Fitting a nanobody to a bacterial monooxygenase

A surface that mixes greasy side chains with charged ones poses an awkward chemical problem. A binder has to cover the hydrocarbon while leaving each polar group either a partner or access to water. The site here, on an antibiotic biosynthesis monooxygenase from Terriglobia, is such a mixture, with leucines, valines and a proline lying among lysines and other polar residues.

The target sequence is: MYGLIAKLTAVSGLRDELIKILEEGTRNMPGCRSYIVAKDAAEVNVVWVTEIWDSEASHQASLSLPAVKDAVGQAKPLVAGFERVAVTNPVGGVGFPSSD

The starting binder, a nanobody, is: QVQLVETGGGLVQAGGSLRLSCAASGRGFSSYVMAWFRQAPGTEREFVALIRLDGKTIYADSVKGRFVISRDNDKNMAYLQMNSLKSEDTAIYYCGAYYIDPRDHTFEHLDPYYWGQGTQVTVSS

Backbone model:
């Protein structure tokens, strides 16, 4: 499995709108096992996105999906910063997605 | 690159109205998201309103119902109609433009906003 952990910093005042766009654009992505959008508990402009994919290839293919491309295009003016914090190989845990 | 010039600022009584204009020069105005930000003395620049390529708008909570952003792609203009002005709206208002590249679908390449010089809005009580 292929895991991604990203930190997005929203333009001040736009975090909730950024979250809406991310959630709407990611509803149907083949090979995505988990896509979790979370508010940072302390930093009012920070959003965390944690992803689990069947493979790096399935993640790469998702970037070509019309809904994903549209969501990224809508979100970019709302994003003041982006950091890929980690690339991982998820192996298990409570709530771990076990099947497609 | 795009250059932006704001006009329409000035002194207005509380409860009054102003209309700000932002003239864009350069190529591809219809490919820019247009926005208004403001900055009062001693504060960070804060978001006011944004209008997307498809005409959908986003407003700061502090201005919802009072301010209206619009654009005219034929004239390369963005506007901010400001109604029911309050002393708290006193600030320098900046027009911003964000280029939407249809070939770039990742967050790894964030472009900066282009900014105008700003126009002063002063609301007297």

Residues are numbered sequentially along each chain, not by an antibody scheme. The binder meets the target with its three variable loops, CDR1, CDR2 and CDR3, and part of its framework. All structures and binding outcomes here come from computational prediction, not from experiment. Each variant is made from the best design so far, the incumbent, and compared with it.

The first variant is H105→F, in the binder's CDR3, where histidine rests against the target's K69. It ranks about level with the incumbent and is not kept. Phenylalanine leans on the same lysine, suggesting that this contact has no need of histidine's nitrogens.

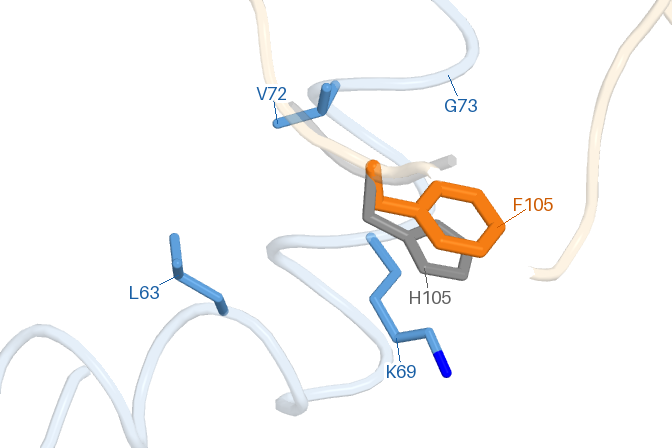
H105→F beside target L63, K69, V72 and G73, with the old side chain gray, the new one orange and the target's residues blue. Each close-up shows one of several predicted models, with close polar atoms joined by dashes; some don't hold up in repeat predictions, and the text doesn't count them.

E108→D shortens a CDR3 side chain that forms a salt bridge with the target's R84. No real change in affinity is expected, and the incumbent stays. Aspartate still reaches the arginine, so the charge pair survives on a shorter tether.

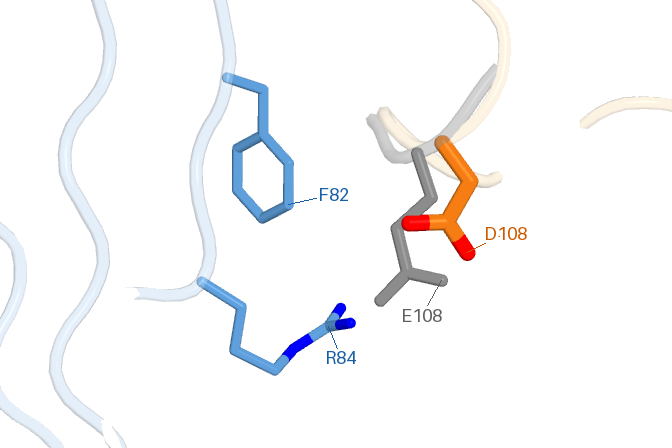
E108→D with target F82 and R84.

The next variant combines V33→I in CDR1, R52→S in CDR2, and I100→L and L110→E in CDR3. Binder V33 and I100 both touch target P77, R52 lies against and hydrogen-bonds to target Q74, and L110 covers target V79 and G81. The combination underperforms badly in silico, and the prediction cannot place the binder with any certainty. A carboxylate on a nonpolar patch is a plausible liability, but no one replacement can be blamed.

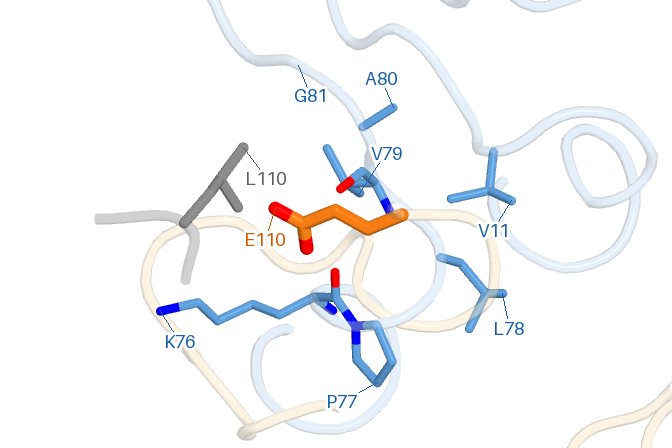
L110→E, laid onto the earlier design's pose, near target V11 and K76 through G81.

V33→N alters only the CDR1 valine that sits against target P77. This variant ranks far lower. Asparagine hardly grazes the proline, whose ring is hydrocarbon and whose backbone nitrogen has no hydrogen to donate. A polar amide is probably poorly satisfied there.

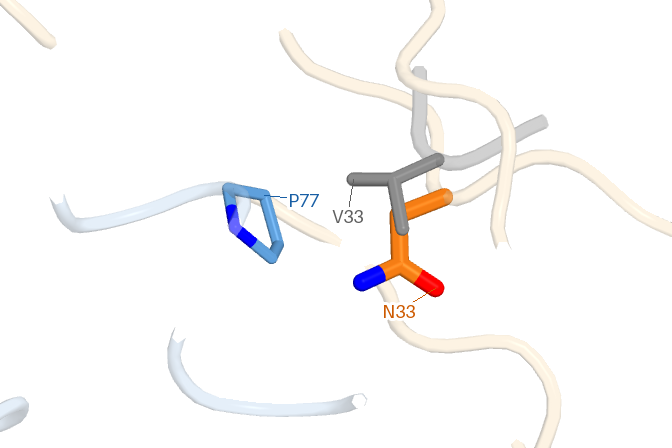
V33→N beside target P77.

H105→Y returns to the CDR3 histidine next to target K69. The result is essentially a tie, leaving the incumbent in place. Tyrosine keeps the lysine contact and reaches target L63, while binder L110 picks up target K76. Extra contacts do not automatically improve a design.

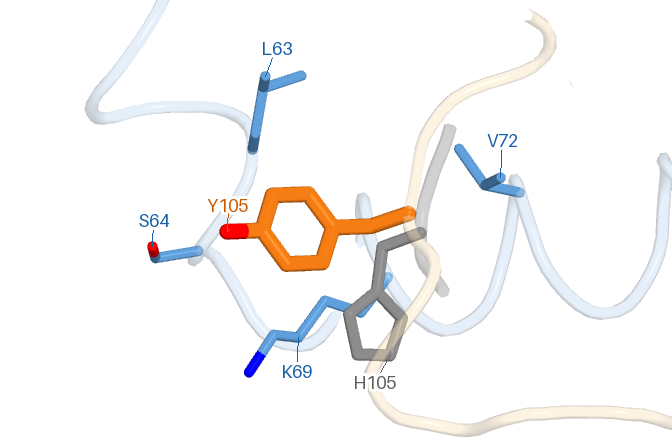
H105→Y with target L63, S64, K69 and V72.

F107→I changes the CDR3 residue that reaches into a largely hydrophobic pocket lined by target L8, L22, V72, A75, K76, V79 and F82. In silico it performs about as well as the incumbent, which stays. Isoleucine holds on to A75, K76, V79 and F82 but loses the rest, and binder I100 slips off target P77. Partial filling by a nonpolar side chain apparently suffices.

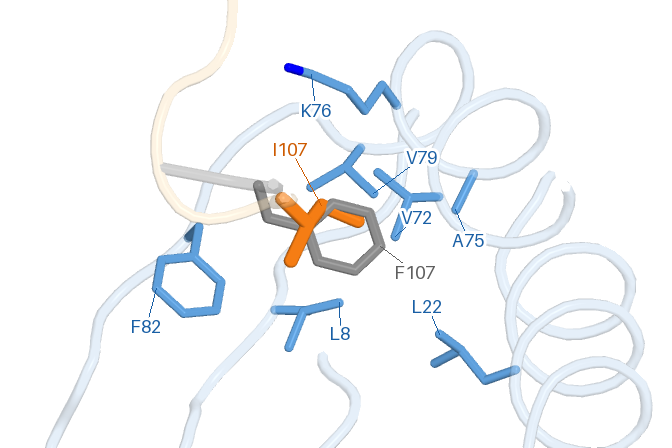
F107→I among target L8, L22, V72, A75, K76, V79 and F82.

D104→W, H105→Q, F107→Q and H109→M arrive together in CDR3. Originally D104 forms a salt bridge with target K76, H105 touches target K69, F107 fills the pocket, and the backbone of H109 hydrogen-bonds to K76. The set is expected to reduce affinity sharply, and no reliable binding geometry emerges. Losing a charge pair while putting an amide in a greasy pocket could account for this, though the effects cannot be separated.

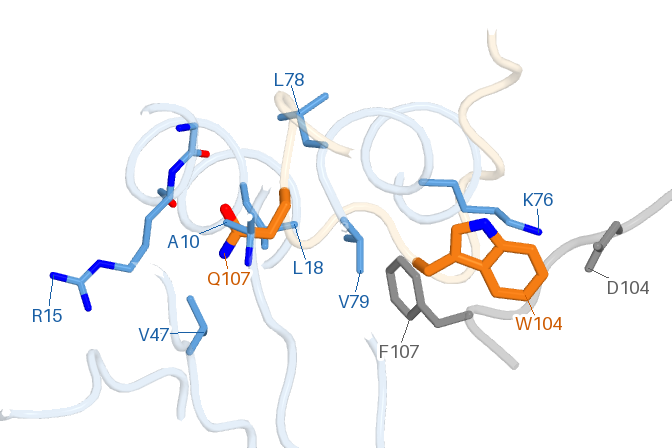
F107→Q and D104→W, laid onto the earlier design's pose, with target residues including L14, K76, L78 and V79.

Another variant joins I58→R in CDR2 with Y98→K, D104→R and T106→S in CDR3. On the target, I58 touches E17 and L78, Y98 lies on K76 and P77, D104 pairs with K76, and T106 makes a backbone hydrogen bond to K76. It ranks lower than the incumbent.

The binder shifts, with R58 pairing with target E17, touching I21 and hydrogen-bonding to Q74. Binder K98 touches target P77 and bonds to the backbone of V79, R104 keeps only a backbone hydrogen bond with K76, and S106 is left skimming the surface. Binder K56 gains a salt bridge to target D70, but R52 loses its bond to Q74 and I100 leaves P77. The new polar contacts seem not to repay the disruption, which includes swapping an acid for a base beside a lysine.

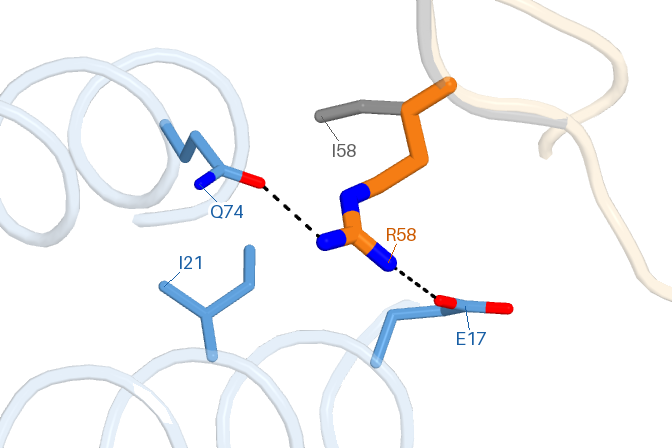
I58→R with target E17, I21 and Q74, the old binder laid onto the new pose.

Next come L50→V in CDR2 and Y98→W, D104→E and T106→S in CDR3. L50 only brushes target P77 and L78, Y98 spans K76 and P77, and D104 and T106 both engage K76. This variant underperforms by a wide margin in silico. V50 falls out of contact, W98 touches only K76, and E104 scarcely reaches that lysine, although S106 preserves its backbone bond. Binder Y113 also loses its hydrogen bond to the backbone of P77. Conservative replacements may together have loosened the hold on these neighboring target residues.

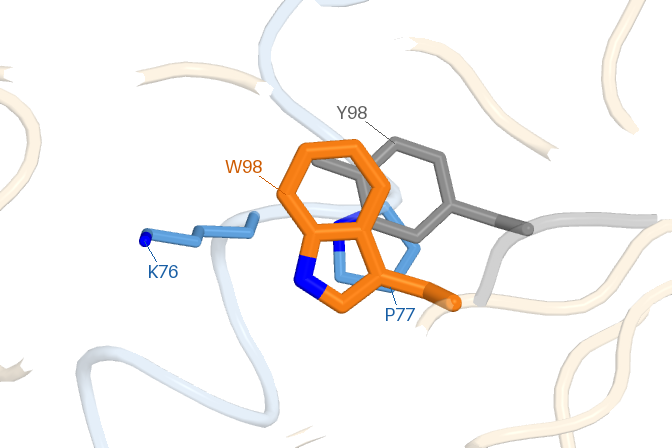
Y98→W with target K76 and P77.

E108→A removes the CDR3 acid that pairs with target R84. The ranking hardly moves, and the incumbent stands. Alanine makes no lasting contact, so the salt bridge looks dispensable, as charge pairs exposed to water often are.

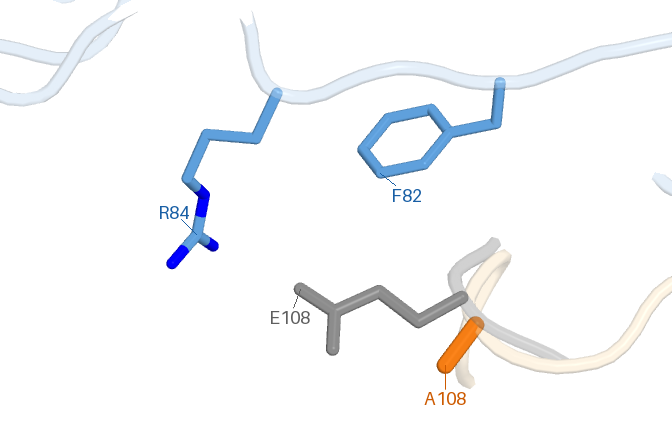
E108→A with target F82 and R84.

I100→S puts a small hydroxyl-bearing residue in place of the CDR3 isoleucine touching target P77. A large reduction in affinity is predicted, and the binder has no dependable placement. With no trustworthy contacts to inspect, one possibility is that serine offers too little bulk to support the loop.

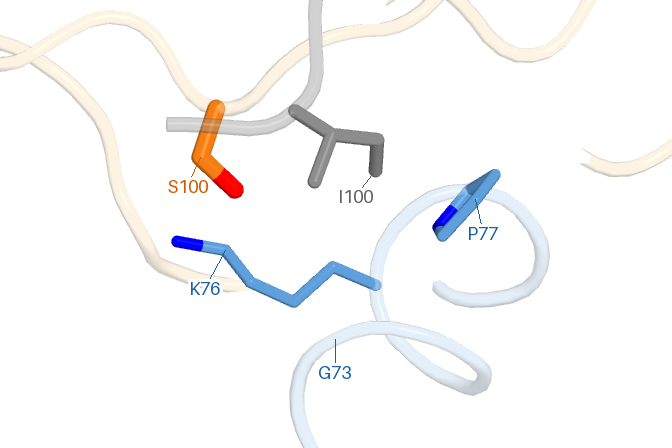
I100→S, laid onto the earlier design's pose, with target G73, K76 and P77.

Y98→S strips away the CDR3 ring that lies across target K76 and P77. The variant ranks lower. Serine has no stable hold on the target, and binder Y113 stops resting against P77. The Y98 ring probably both covers the target and helps position that other tyrosine.

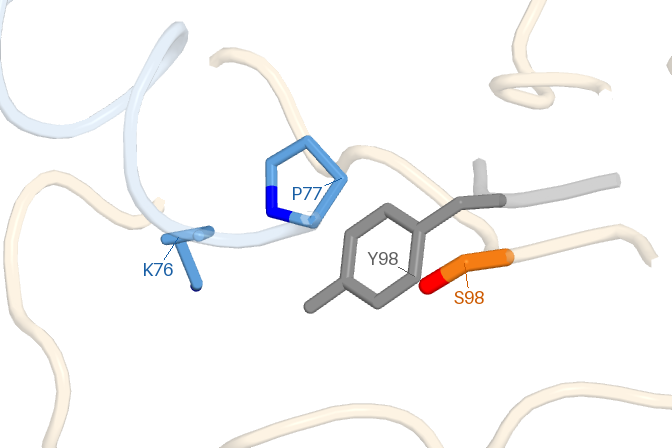
Y98→S with target K76 and P77.

I100→T revisits the CDR3 isoleucine beside target P77. This one comes out roughly even with the incumbent and is not adopted. Threonine makes no persistent target contact, so touching P77 cannot by itself explain the gap from serine. Threonine and isoleucine both branch at the beta carbon, which may help the loop keep its shape.

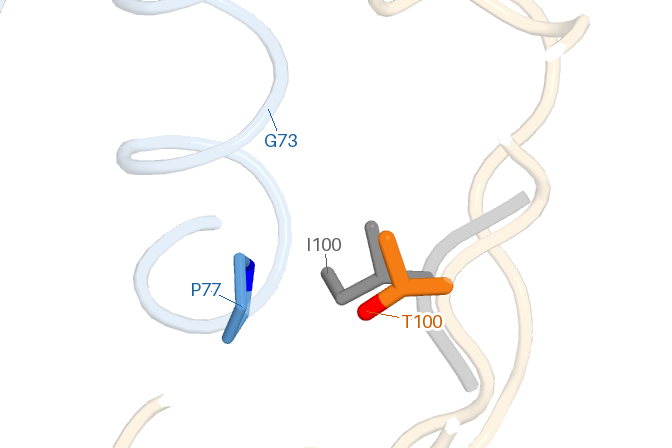
I100→T with target G73 and P77.

R52→Y replaces the CDR2 arginine that lies against target Q74 and hydrogen-bonds to it. The variant outperforms the incumbent in silico and takes its place. Tyrosine still rests on Q74, and its hydrogen bond goes to that residue's backbone. A stiff, neutral ring may cover this helical surface at less cost than a flexible, charged arginine.

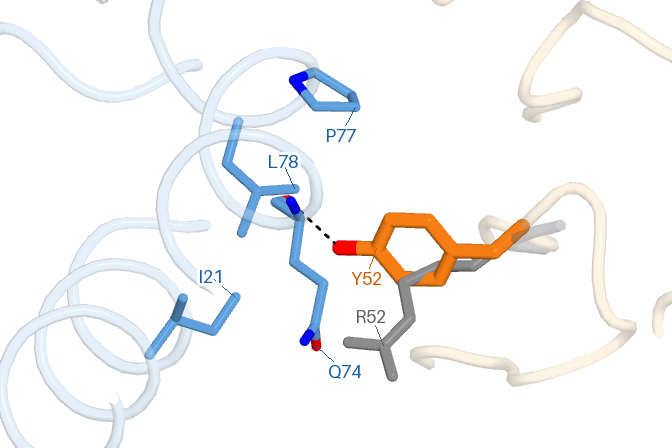
R52→Y with target I21, Q74, P77 and L78.

H105→F is now tried with Y52 in place, the histidine still touching target K69. Expected affinity is about unchanged, so the replacement is not retained. Phenylalanine makes the same contact, and the position again seems indifferent to which ring it carries.

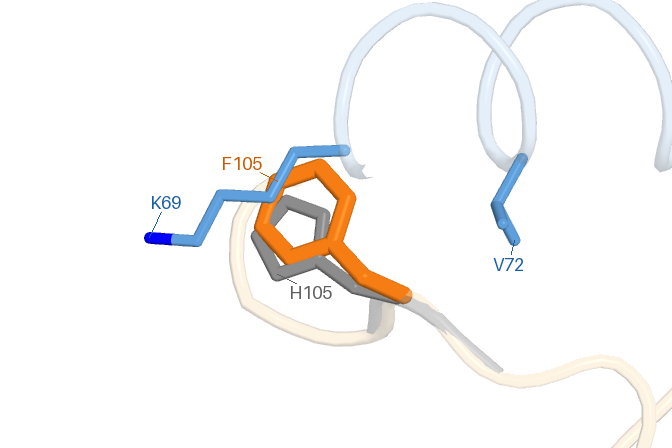
H105→F with target K69 and V72.

The following variant combines V33→A in CDR1, L53→G in CDR2, and H105→F and D111→P in CDR3. V33 touches target P77 and H105 touches target K69, while L53 and D111 have no regular partners on the target. It ranks higher and becomes the incumbent, carrying all four replacements forward.

A33 and F105 keep their predecessors' contacts, and G53 and P111 stay clear of the target. The gains appear elsewhere: binder L50 settles on target P77, I100 on G73 and L110 on K76. A smaller residue at 33 might allow a closer approach, and glycine and proline might favor suitable loop shapes. H105→F did little alone, but the credit cannot be assigned to any single change.

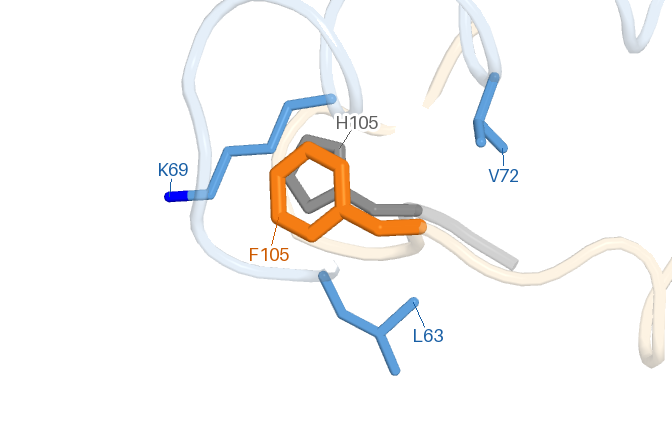
H105→F with target L63, K69 and V72.

Y52→W in CDR2 is then combined with D104→T, F105→I and F107→Y in CDR3. The outgoing residues respectively bond to target Q74, pair with K76, touch K69 and fill the pocket. The variant is expected to reduce affinity greatly. W52 keeps the backbone bond and adds target L78, and I105 adds L63, but T104 gives up the salt bridge and Y107 loses L22. The missing charge pair and a hydroxyl in the nonpolar pocket are both reasonable suspects.

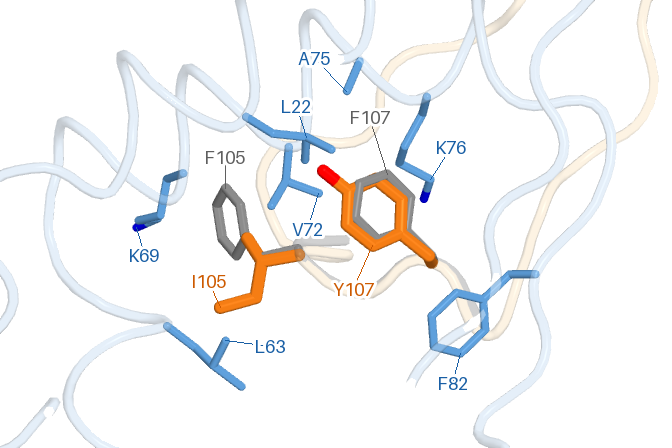
F107→Y and F105→I with target L22, L63, K69, V72, A75, K76 and F82.

Y98→P replaces the CDR3 tyrosine spanning target K76 and P77. It ranks far below the incumbent. Proline touches only P77, while binder L50 loses P77 and L110 loses K76. Beyond removing the aromatic ring, proline may distort the backbone at the base of the loop.

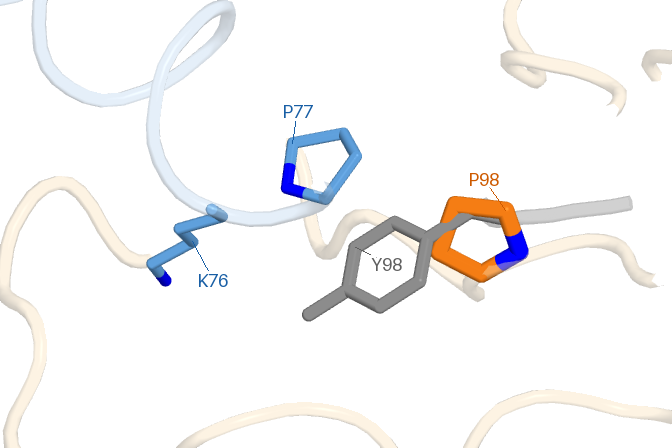
Y98→P with target K76 and P77.

S30→R changes a CDR1 serine that makes no consistent contact with the target. The two designs perform about equally in silico, and serine stays. Arginine finds no partner either, probably because it sits too far from the target.

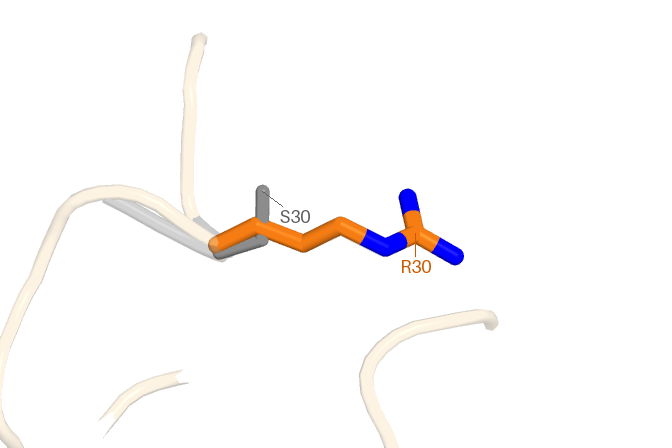
S30→R, with no target residue close enough to be drawn.

The best design overall carries V33→A, R52→Y, L53→G, H105→F and D111→P. It ranks far higher than the starting nanobody, and its interface is predicted with confidence.

Its sequence is: QVQLVETGGGLVQAGGSLRLSCAASGRGFSSYAMAWFRQAPGTEREFVALIYGDGKTIYADSVKGRFVISRDNDKNMAYLQMNSLKSEDTAIYYCGAYYIDPRDFTFEHLPPYYWGQGTQVTVSS

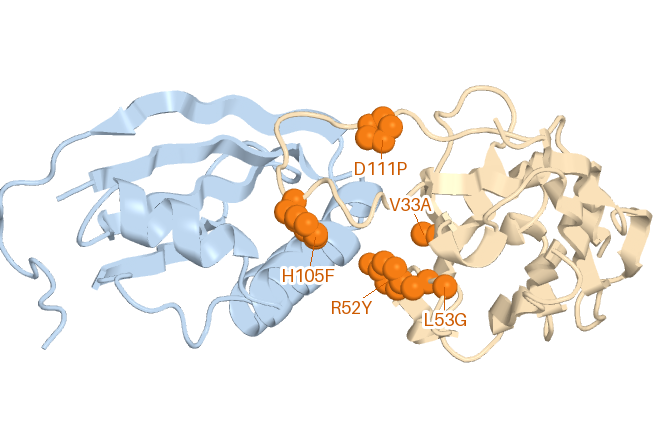
The final complex, with the target pale blue, the binder pale orange and the side chains that differ from the start as orange spheres.

The predictions favor a binder that closes around the target's Q74, K76 and P77. Binder A33, L50, Y98, I100 and Y113 surround the proline with rings and hydrocarbon. Tyrosine is the preferred residue tested at 98 and improves on arginine at 52, where it bonds to the backbone of Q74. Position 33 appears to want a small nonpolar side chain, and position 100 a beta-branched one. Target K76 is held by backbone hydrogen bonds from binder T106 and H109 and a salt bridge from D104. Keeping that aspartate looks prudent, since every variant replacing it ranks lower, although it is never changed alone.

The neighboring pocket accepts phenylalanine or isoleucine at binder position 107. Binder L110, I58 and the framework's F37 and F47 supply further nonpolar cover, though none is tested in isolation. Positions 30, 105 and 108 tolerate the single replacements tried. The predictions argue against asparagine at 33, serine at 100, and serine or proline at 98, and less directly against polar groups at 107 or a charge at 110. They favor a close fit around K76 and P77 over extra contacts at the rim.